# Antibody variants against a Pseudonocardiaceae NIPSNAP domain-containing protein

Target sequence: MTEPWLLETRVFKLKPGTRAEFDRISREGTIPLMRRIGITVLAFGPSPLDEDEWHLVRAFPGVDERVRLAGSLYEQPEWAEFDGPVGEMMADYSTALVPVPESTVKLLSEPGAFA

Starting Fv, with heavy chain (HC) and light chain (LC) each numbered sequentially: VH: QVQLVQSGAEVKKPGASVKVSCKASGYTLWNVAFNWVRQAPRQGLEWMGMINLRSGETRYAQKFKDRVTMTRDTSTSTVYMELSSLRSEDTAVYYCARVWSETVQHILKYWGQGTLVTVSS VL: DIVMTQTPLSLSVTPGQPASISCRSSESLVDLLGQRYLYWYLHKPGQPPQLLIYLVSNRASGVPDRFSGSGSGTDFTLKISRVEAEDVGVYYCMQSRQFPFTFGGGTKVEIK

Backbone model:
Amino acid sequence: MTEPWLLETRVFKLKPGTRAEFDRISREGTIPLMRRIGITVLAFGPSPLDEDEWHLVRAFPGVDERVRLAGSLYEQPEWAEFDGPVGEMMADYSTALVPVPESTVKLLSEPGAFA
Amino acid sequence: QVQLVQSGAEVKKPGASVKVSCKASGYTLWNVAFNWVRQAPRQGLEWMGMINLRSGETRYAQKFKDRVTMTRDTSTSTVYMELSSLRSEDTAVYYCARVWSETVQHILKYWGQGTLVTVSS
Amino acid sequence: DIVMTQTPLSLSVTPGQPASISCRSSESLVDLLGQRYLYWYLHKPGQPPQLLIYLVSNRASGVPDRFSGSGSGTDFTLKISRVEAEDVGVYYCMQSRQFPFTFGGGTKVEIK
């Protein structure tokens, strides 16, 4: 029996006027860094109906790996470039975890799974 | 890299209060908790409570609830622990410890150097 | 409060020999996702506590592979396959399954 993956949905509420820069830093910096250290990033970007909302969908192969990868992300040398700007743009965020089979993660990883 | 630097050693008389600071560096204003842990001479480690740097929310161990106050200053990334009505058994090294990350808030990863508080008459 | 009971209170070990430390929690440390909130710290003289093992069996970055952790929902073991001089200190188990976080009483490891 394989351990389920964890599908992580994160919704950011950003300070007014900061979403475009937050999105740019994410696309050019933080998302590539997450992928480089082995985090599966399924979707991210500005939300369509709230101009201050930005979303991130990630997947992890179990509770221990999520702790290891998410715990180590902020220890990467490259993170220092993003630290201040990212923190200043956030007003809040929420996180939800959904246990899913690996096959679900594979489907969501295919090109075109997200618009 | 995350570093936690605590204020210096203090000598206090019984009945006084002490306020220990813990300043974080290499760090953003993320939703992370700081925990306070002490060790009295020849004793083990004892968790006292926590404060979330961004929200200011606190949780105290029942033993200290009526005597401890934790506060923070987000502009300087500093948290404080104040212990009042000091007794000789409060003589201990007081550590601040930060959780690993905003995602991992139940693992005390980073520790300050410790602050010796001596309570004597 | 979850009581963490740690044995033995001390170990005196010949360098290169194994050591084993036990920790028992008064309640299960497992959540609904199967995450087990048990950690091992080493407190060396003159230094702050150092995280060795997180979530029962995962070594923290930089911790040698001679350290290993194992356990169930209430019974946990830290093993050092070959004790070295740098391993001297007091070892603590800790739980963060619920507040207040609680530590075991400690196991002092010495070289004889």

All structures here were modeled, so every binding outcome is a prediction rather than a measurement.

## Trial 1: HC W30F

HC W30, in CDR-H1, lay against target W79, V86, M90 and Y93. In silico, the phenylalanine variant's affinity declined relative to the incumbent, the best design so far, which was still the starting Fv. No reliable bound structure emerged, but the smaller ring may have covered this hydrophobic patch less fully.

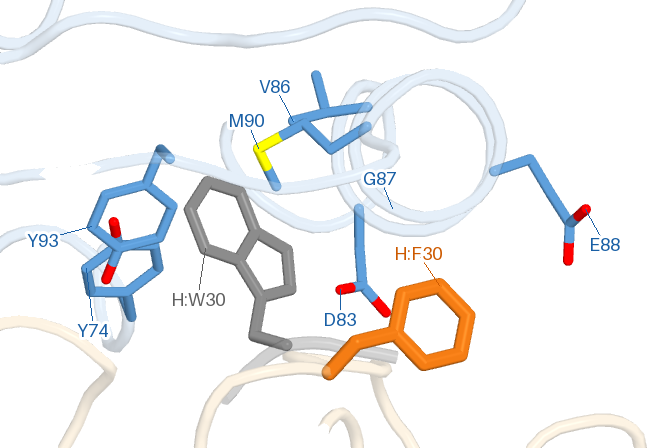
HC W30F near target V86, M90 and Y93, with the old side chain gray, the new one orange and target residues blue. In every panel, a dashed line is a polar contact in that particular model; the text goes by what most predictions agree on, which may be fewer bonds.

## Trial 2: HC V99D and W100L

In CDR-H3, HC V99 had no lasting target contact, while HC W100 rested on target V67 and G71 and hydrogen-bonded to E75 and the G71 backbone. The model indicated greatly impaired binding for the pair. Their placement was uncertain, and either the lost indole or the added charge could have been responsible.

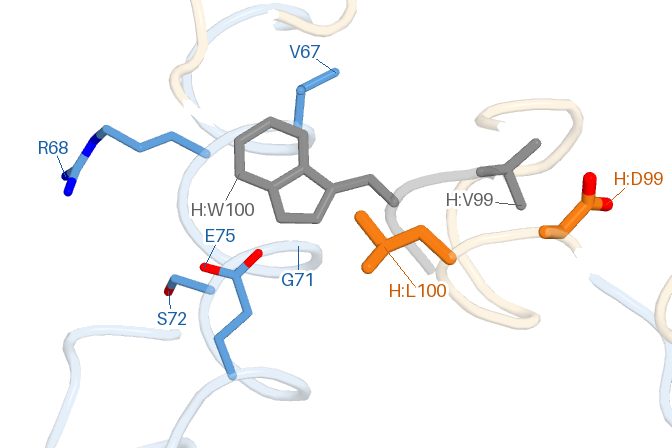
HC V99D and W100L near target V67, G71 and E75.

## Trial 3: HC Y110G

HC Y110, in CDR-H3, leaned on target E75 and hydrogen-bonded to it. The computed verdict on glycine was a much weaker binder. The complex was not dependably modeled, but removing the side chain presumably cost both interactions.

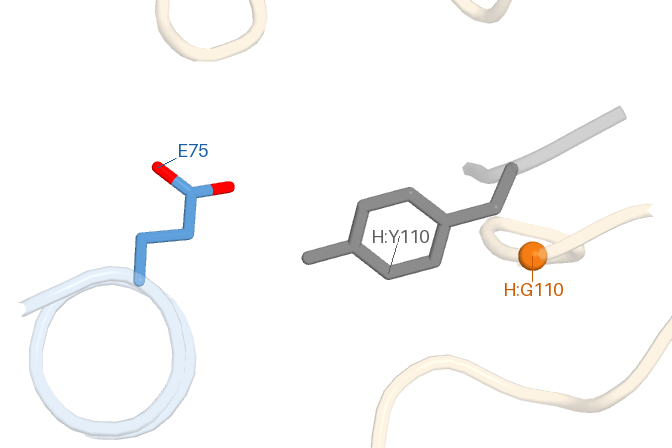
HC Y110G beside target E75.

## Trial 4: HC Y27T and W100Y

HC Y27, in CDR-H1, only grazed target D83, whereas HC W100 engaged target V67, G71 and E75. This variant was predicted to bind far less tightly than the incumbent. It had no clear binding geometry, and this trial could not separate the two changes.

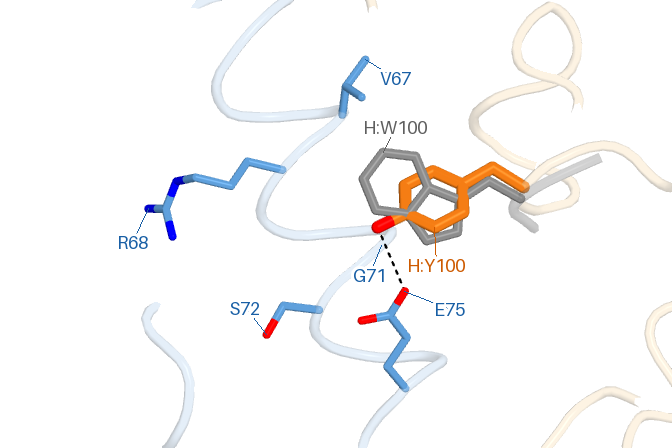
HC W100Y near target V67, G71 and E75.

## Trial 5: HC W30F and E102G

HC W30 covered the patch around target M90. HC E102, in CDR-H3, formed a salt bridge with target R10 and hydrogen bonds with Y74 and Y93. In silico, changing both lowered affinity sharply. No trustworthy structure resulted, but the drop exceeded that for HC W30F alone, suggesting that the glutamate mattered.

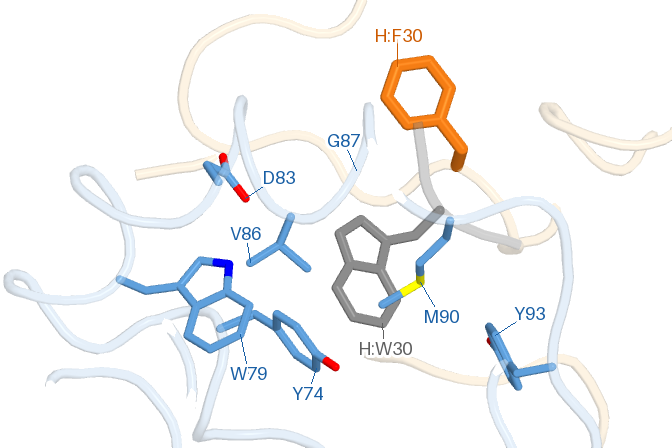
HC W30F, laid onto the earlier design's pose, near target W79, M90 and Y93.

## Trial 6: HC W30L and W100N

These changes replaced the tryptophans lying on target M90 and V67, respectively. Model output showed severely impaired binding. The new contacts could not be assigned, though neither leucine nor asparagine offers an indole's broad surface.

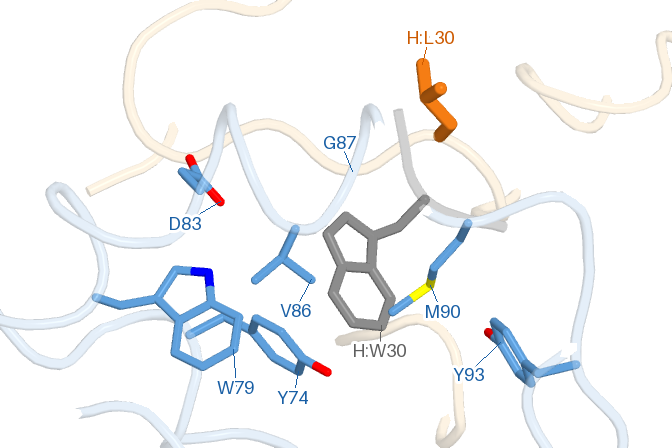
HC W30L, superimposed on the earlier design's pose, near target W79, M90 and Y93.

## Trial 7: HC Q105E

HC Q105, in CDR-H3, made no persistent contact with the target. The predicted verdict on glutamate was an improved binder, and this variant replaced the starting Fv as the incumbent. HC E105 made no persistent contact either, and hydrogen bonds to target Y93 and the A70 and G71 backbones disappeared. The contacts did not explain the gain.

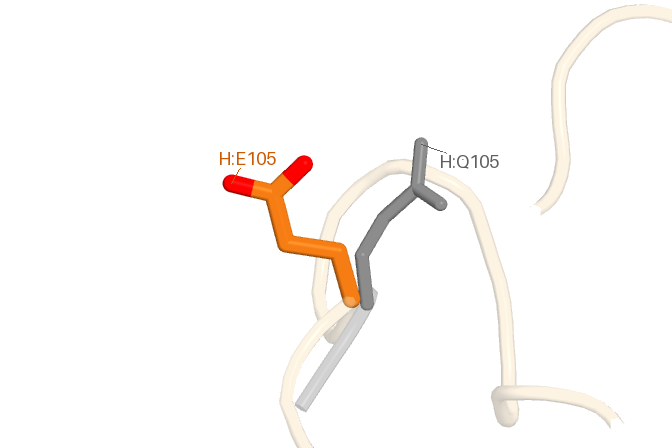
HC Q105E, with no target residue close enough to draw.

## Trial 8: HC W100Y

HC W100 now lay across target V67, G71 and E75, still hydrogen-bonded to E75. The tyrosine variant was predicted to bind much less tightly than the incumbent. Its geometry was unresolved, but this single change suggested that the site needed the indole's size or the placement of its NH.

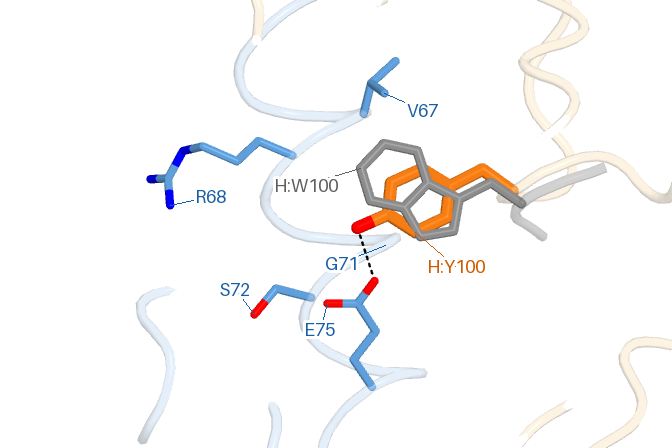
HC W100Y beside target V67, G71 and E75.

## Trial 9: HC V104L

HC V104, in CDR-H3, touched V67 on a target helix. In silico, affinity fell steeply with leucine. No convincing complex formed in the model; leucine's branching, farther from the backbone, may have fitted poorly.

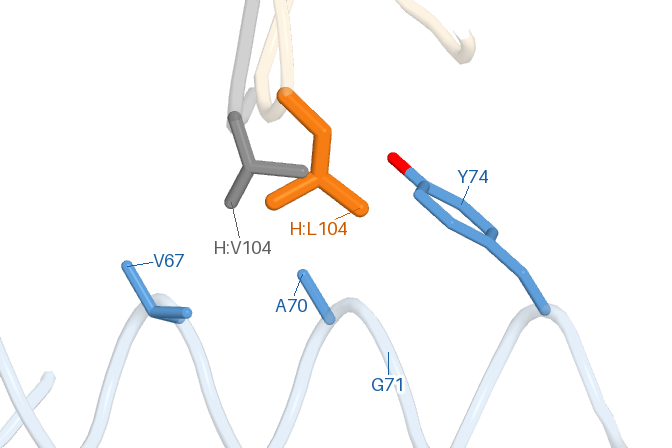
HC V104L near target V67, A70 and Y74.

## Trial 10: HC V104W and LC L32S

HC V104 touched target V67, while LC L32, in CDR-L1, had no regular partner on the target. The model indicated greatly improved binding, and both changes entered the incumbent.

HC W104 reached target V63 as well as V67, while LC S32 remained unengaged. HC Y27 gained contact with target W79, and HC W100 with target R68. HC T103 traded its hydrogen bond to target R10 for one from its backbone to target R66. Since leucine had fared badly, the flat indole probably offered more than bulk, although neither change was tested alone.

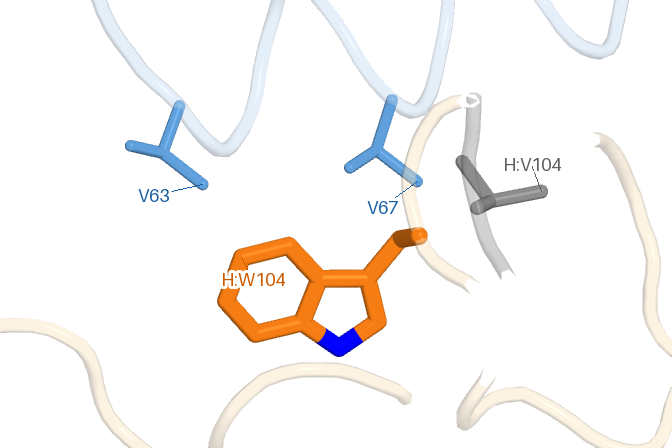
HC V104W beside target V63 and V67.

## Trial 11: HC W30F and E102G

In this incumbent, HC W30 touched target G87, M90, A91 and Y93 and hydrogen-bonded to the G87 backbone. HC E102 held target R10 and Y74. The computed verdict was a much poorer binder.

HC F30 lay along target M90 through Y93 but could not donate that hydrogen bond. HC G102 lost its hold, and neighboring HC S101 and T103 released target Y74 and R66, suggesting a wider loosening of CDR-H3.

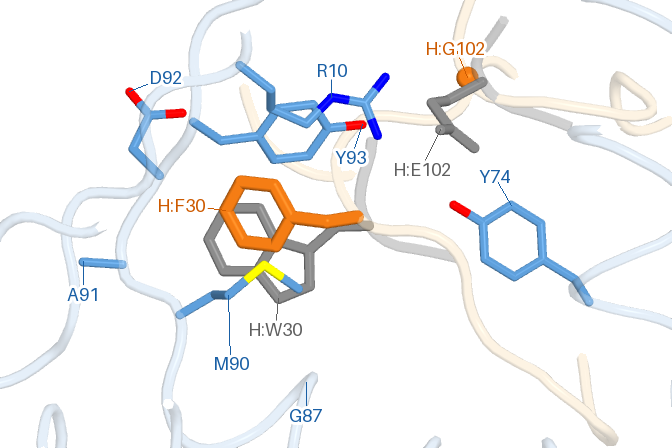
HC W30F and E102G near target R10, Y74, M90 and Y93.

## Trial 12: HC T103D and LC Q35L

HC T103 sat against target R66 and A70, its backbone hydrogen-bonded to R66. LC Q35, in CDR-L1, touched target V63. The variant was predicted to bind less tightly than the incumbent.

LC L35 kept its contact, but HC D103 merely brushed target R10 and R66, and HC E102 lost its close fit against target R10 and Y74. Despite the nearby arginines, an extra negative charge apparently did not replace threonine's packing, though the LC change may also have contributed.

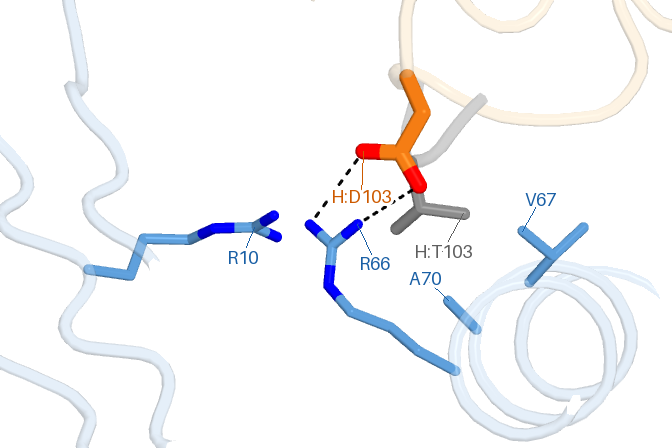
HC T103D near target R10, R66 and A70.

## Trial 13: HC W104Y and I107M

HC W104 spanned target V63 and V67, and HC I107, also in CDR-H3, skimmed target V67. In silico, this pair's affinity declined relative to the incumbent. HC Y104 retained only target V67, while HC M107 stayed marginal. The smaller ring's failure to reach target V63 was the likeliest cause.

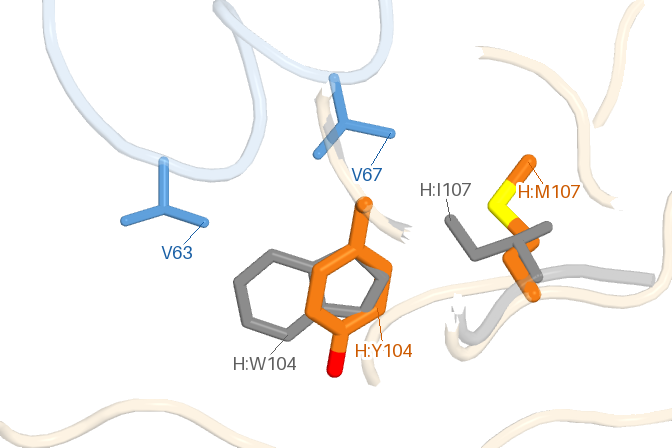
HC W104Y and I107M beside target V63 and V67.

## Trial 14: HC E102G

HC E102 nestled against target R10 and Y74, forming a salt bridge and a hydrogen bond, respectively. Model output for glycine alone showed strongly impaired binding. HC G102 only grazed target R66 and A70, and HC T103 lost its grip on target R66. The glutamate probably anchored the loop, which glycine may also have made more flexible.

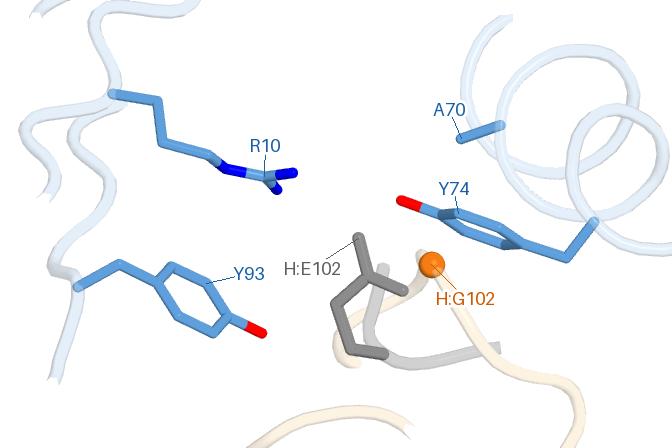
HC E102G near target R10, A70 and Y74.

## Trial 15: HC Y27R and LC Y54T

HC Y27 now rested on target Y74, W79 and D83, and the framework residue LC Y54 on target V67. The predicted verdict was a far weaker binder. The variant could not be placed reliably; losing either ring may have removed useful hydrophobic packing.

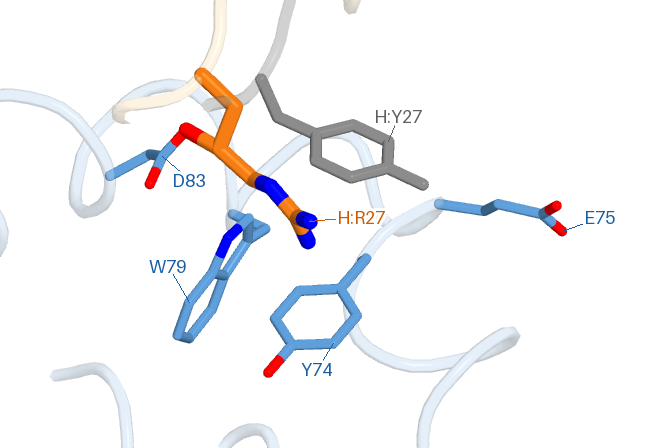
HC Y27R near target Y74, W79 and D83.

## Trial 16: HC N52R and LC R36K

Neither HC N52, in CDR-H2, nor LC R36, in CDR-L1, consistently touched the target. The variant was predicted to bind more tightly and became the incumbent.

LC K36 formed a salt bridge with target D64, and the HC L29 backbone gained a hydrogen bond to target D83, while HC R52 stayed unengaged. Lysine's shorter side chain may have positioned its charge better than arginine's, but its effect was not isolated.

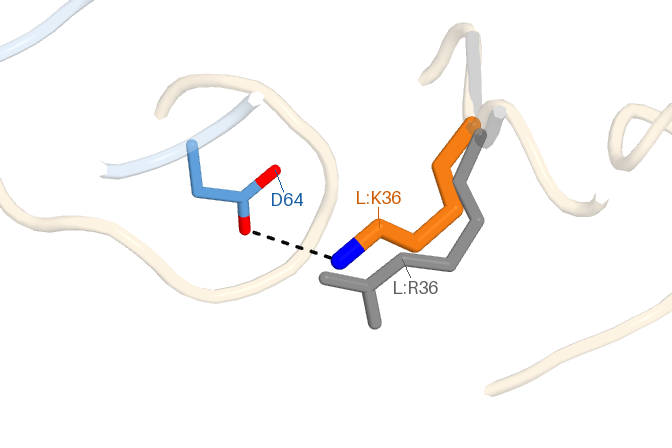
LC R36K beside target D64.

## Trial 17: HC Y110G and LC N58Y

HC Y110 hydrogen-bonded to target E75, and LC N58, in CDR-L2, to target D64. In silico, affinity declined relative to the incumbent.

Both hydrogen bonds vanished, a likely reason for the decline, and HC W104 lost target V63. However, LC Y58 lay against target D64 and R68, and HC K109 formed a salt bridge with target E75. These contacts may have softened the loss compared with HC Y110G alone, although that trial used an earlier incumbent.

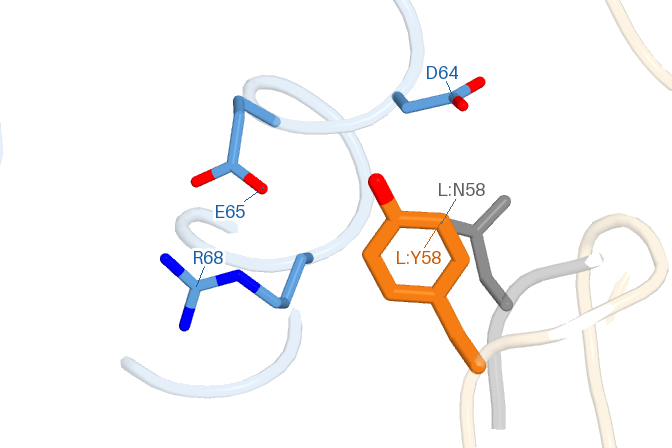
LC N58Y near target D64 and R68.

## The final design and the target's preferences

The best design came from trial 16 and carried HC N52R, V104W and Q105E with LC L32S and R36K. It was predicted to bind far better than the start, with a confidently modeled interface.

Final sequence: VH: QVQLVQSGAEVKKPGASVKVSCKASGYTLWNVAFNWVRQAPRQGLEWMGMIRLRSGETRYAQKFKDRVTMTRDTSTSTVYMELSSLRSEDTAVYYCARVWSETWEHILKYWGQGTLVTVSS VL: DIVMTQTPLSLSVTPGQPASISCRSSESLVDSLGQKYLYWYLHKPGQPPQLLIYLVSNRASGVPDRFSGSGSGTDFTLKISRVEAEDVGVYYCMQSRQFPFTFGGGTKVEIK

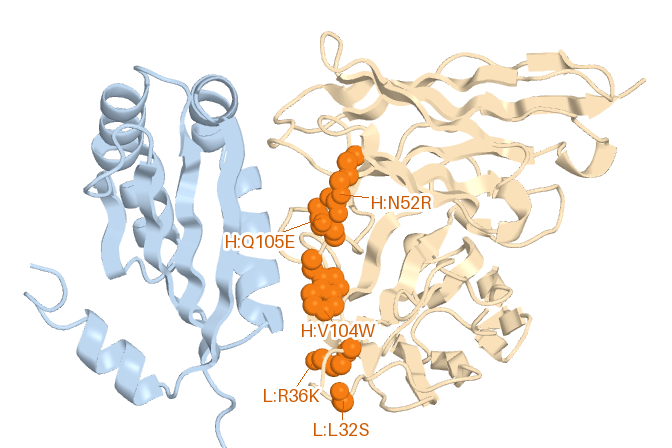
The final complex, with the target pale blue, the binder pale orange and side chains that differ from the start as orange spheres.

The predictions favored tryptophan at HC 100 and 104, against the target's helical surface from V63 to E75, and at HC 30, against target M90 through Y93. They also favored matched polar partners: HC E102 for target R10 and Y74, and HC Y110 for target E75. Paired changes gave less direct support for LC K36 and N58 at target D64, tyrosines at HC 27 and LC 54, and threonine at HC 103. Glutamate at HC 105 was favored without an evident contact.

The predictions argued against shrinking the interface tryptophans, even to other aromatics, placing leucine at HC 104, or putting glycine at HC 102 or 110. More tentatively, they disfavored aspartate at HC 103.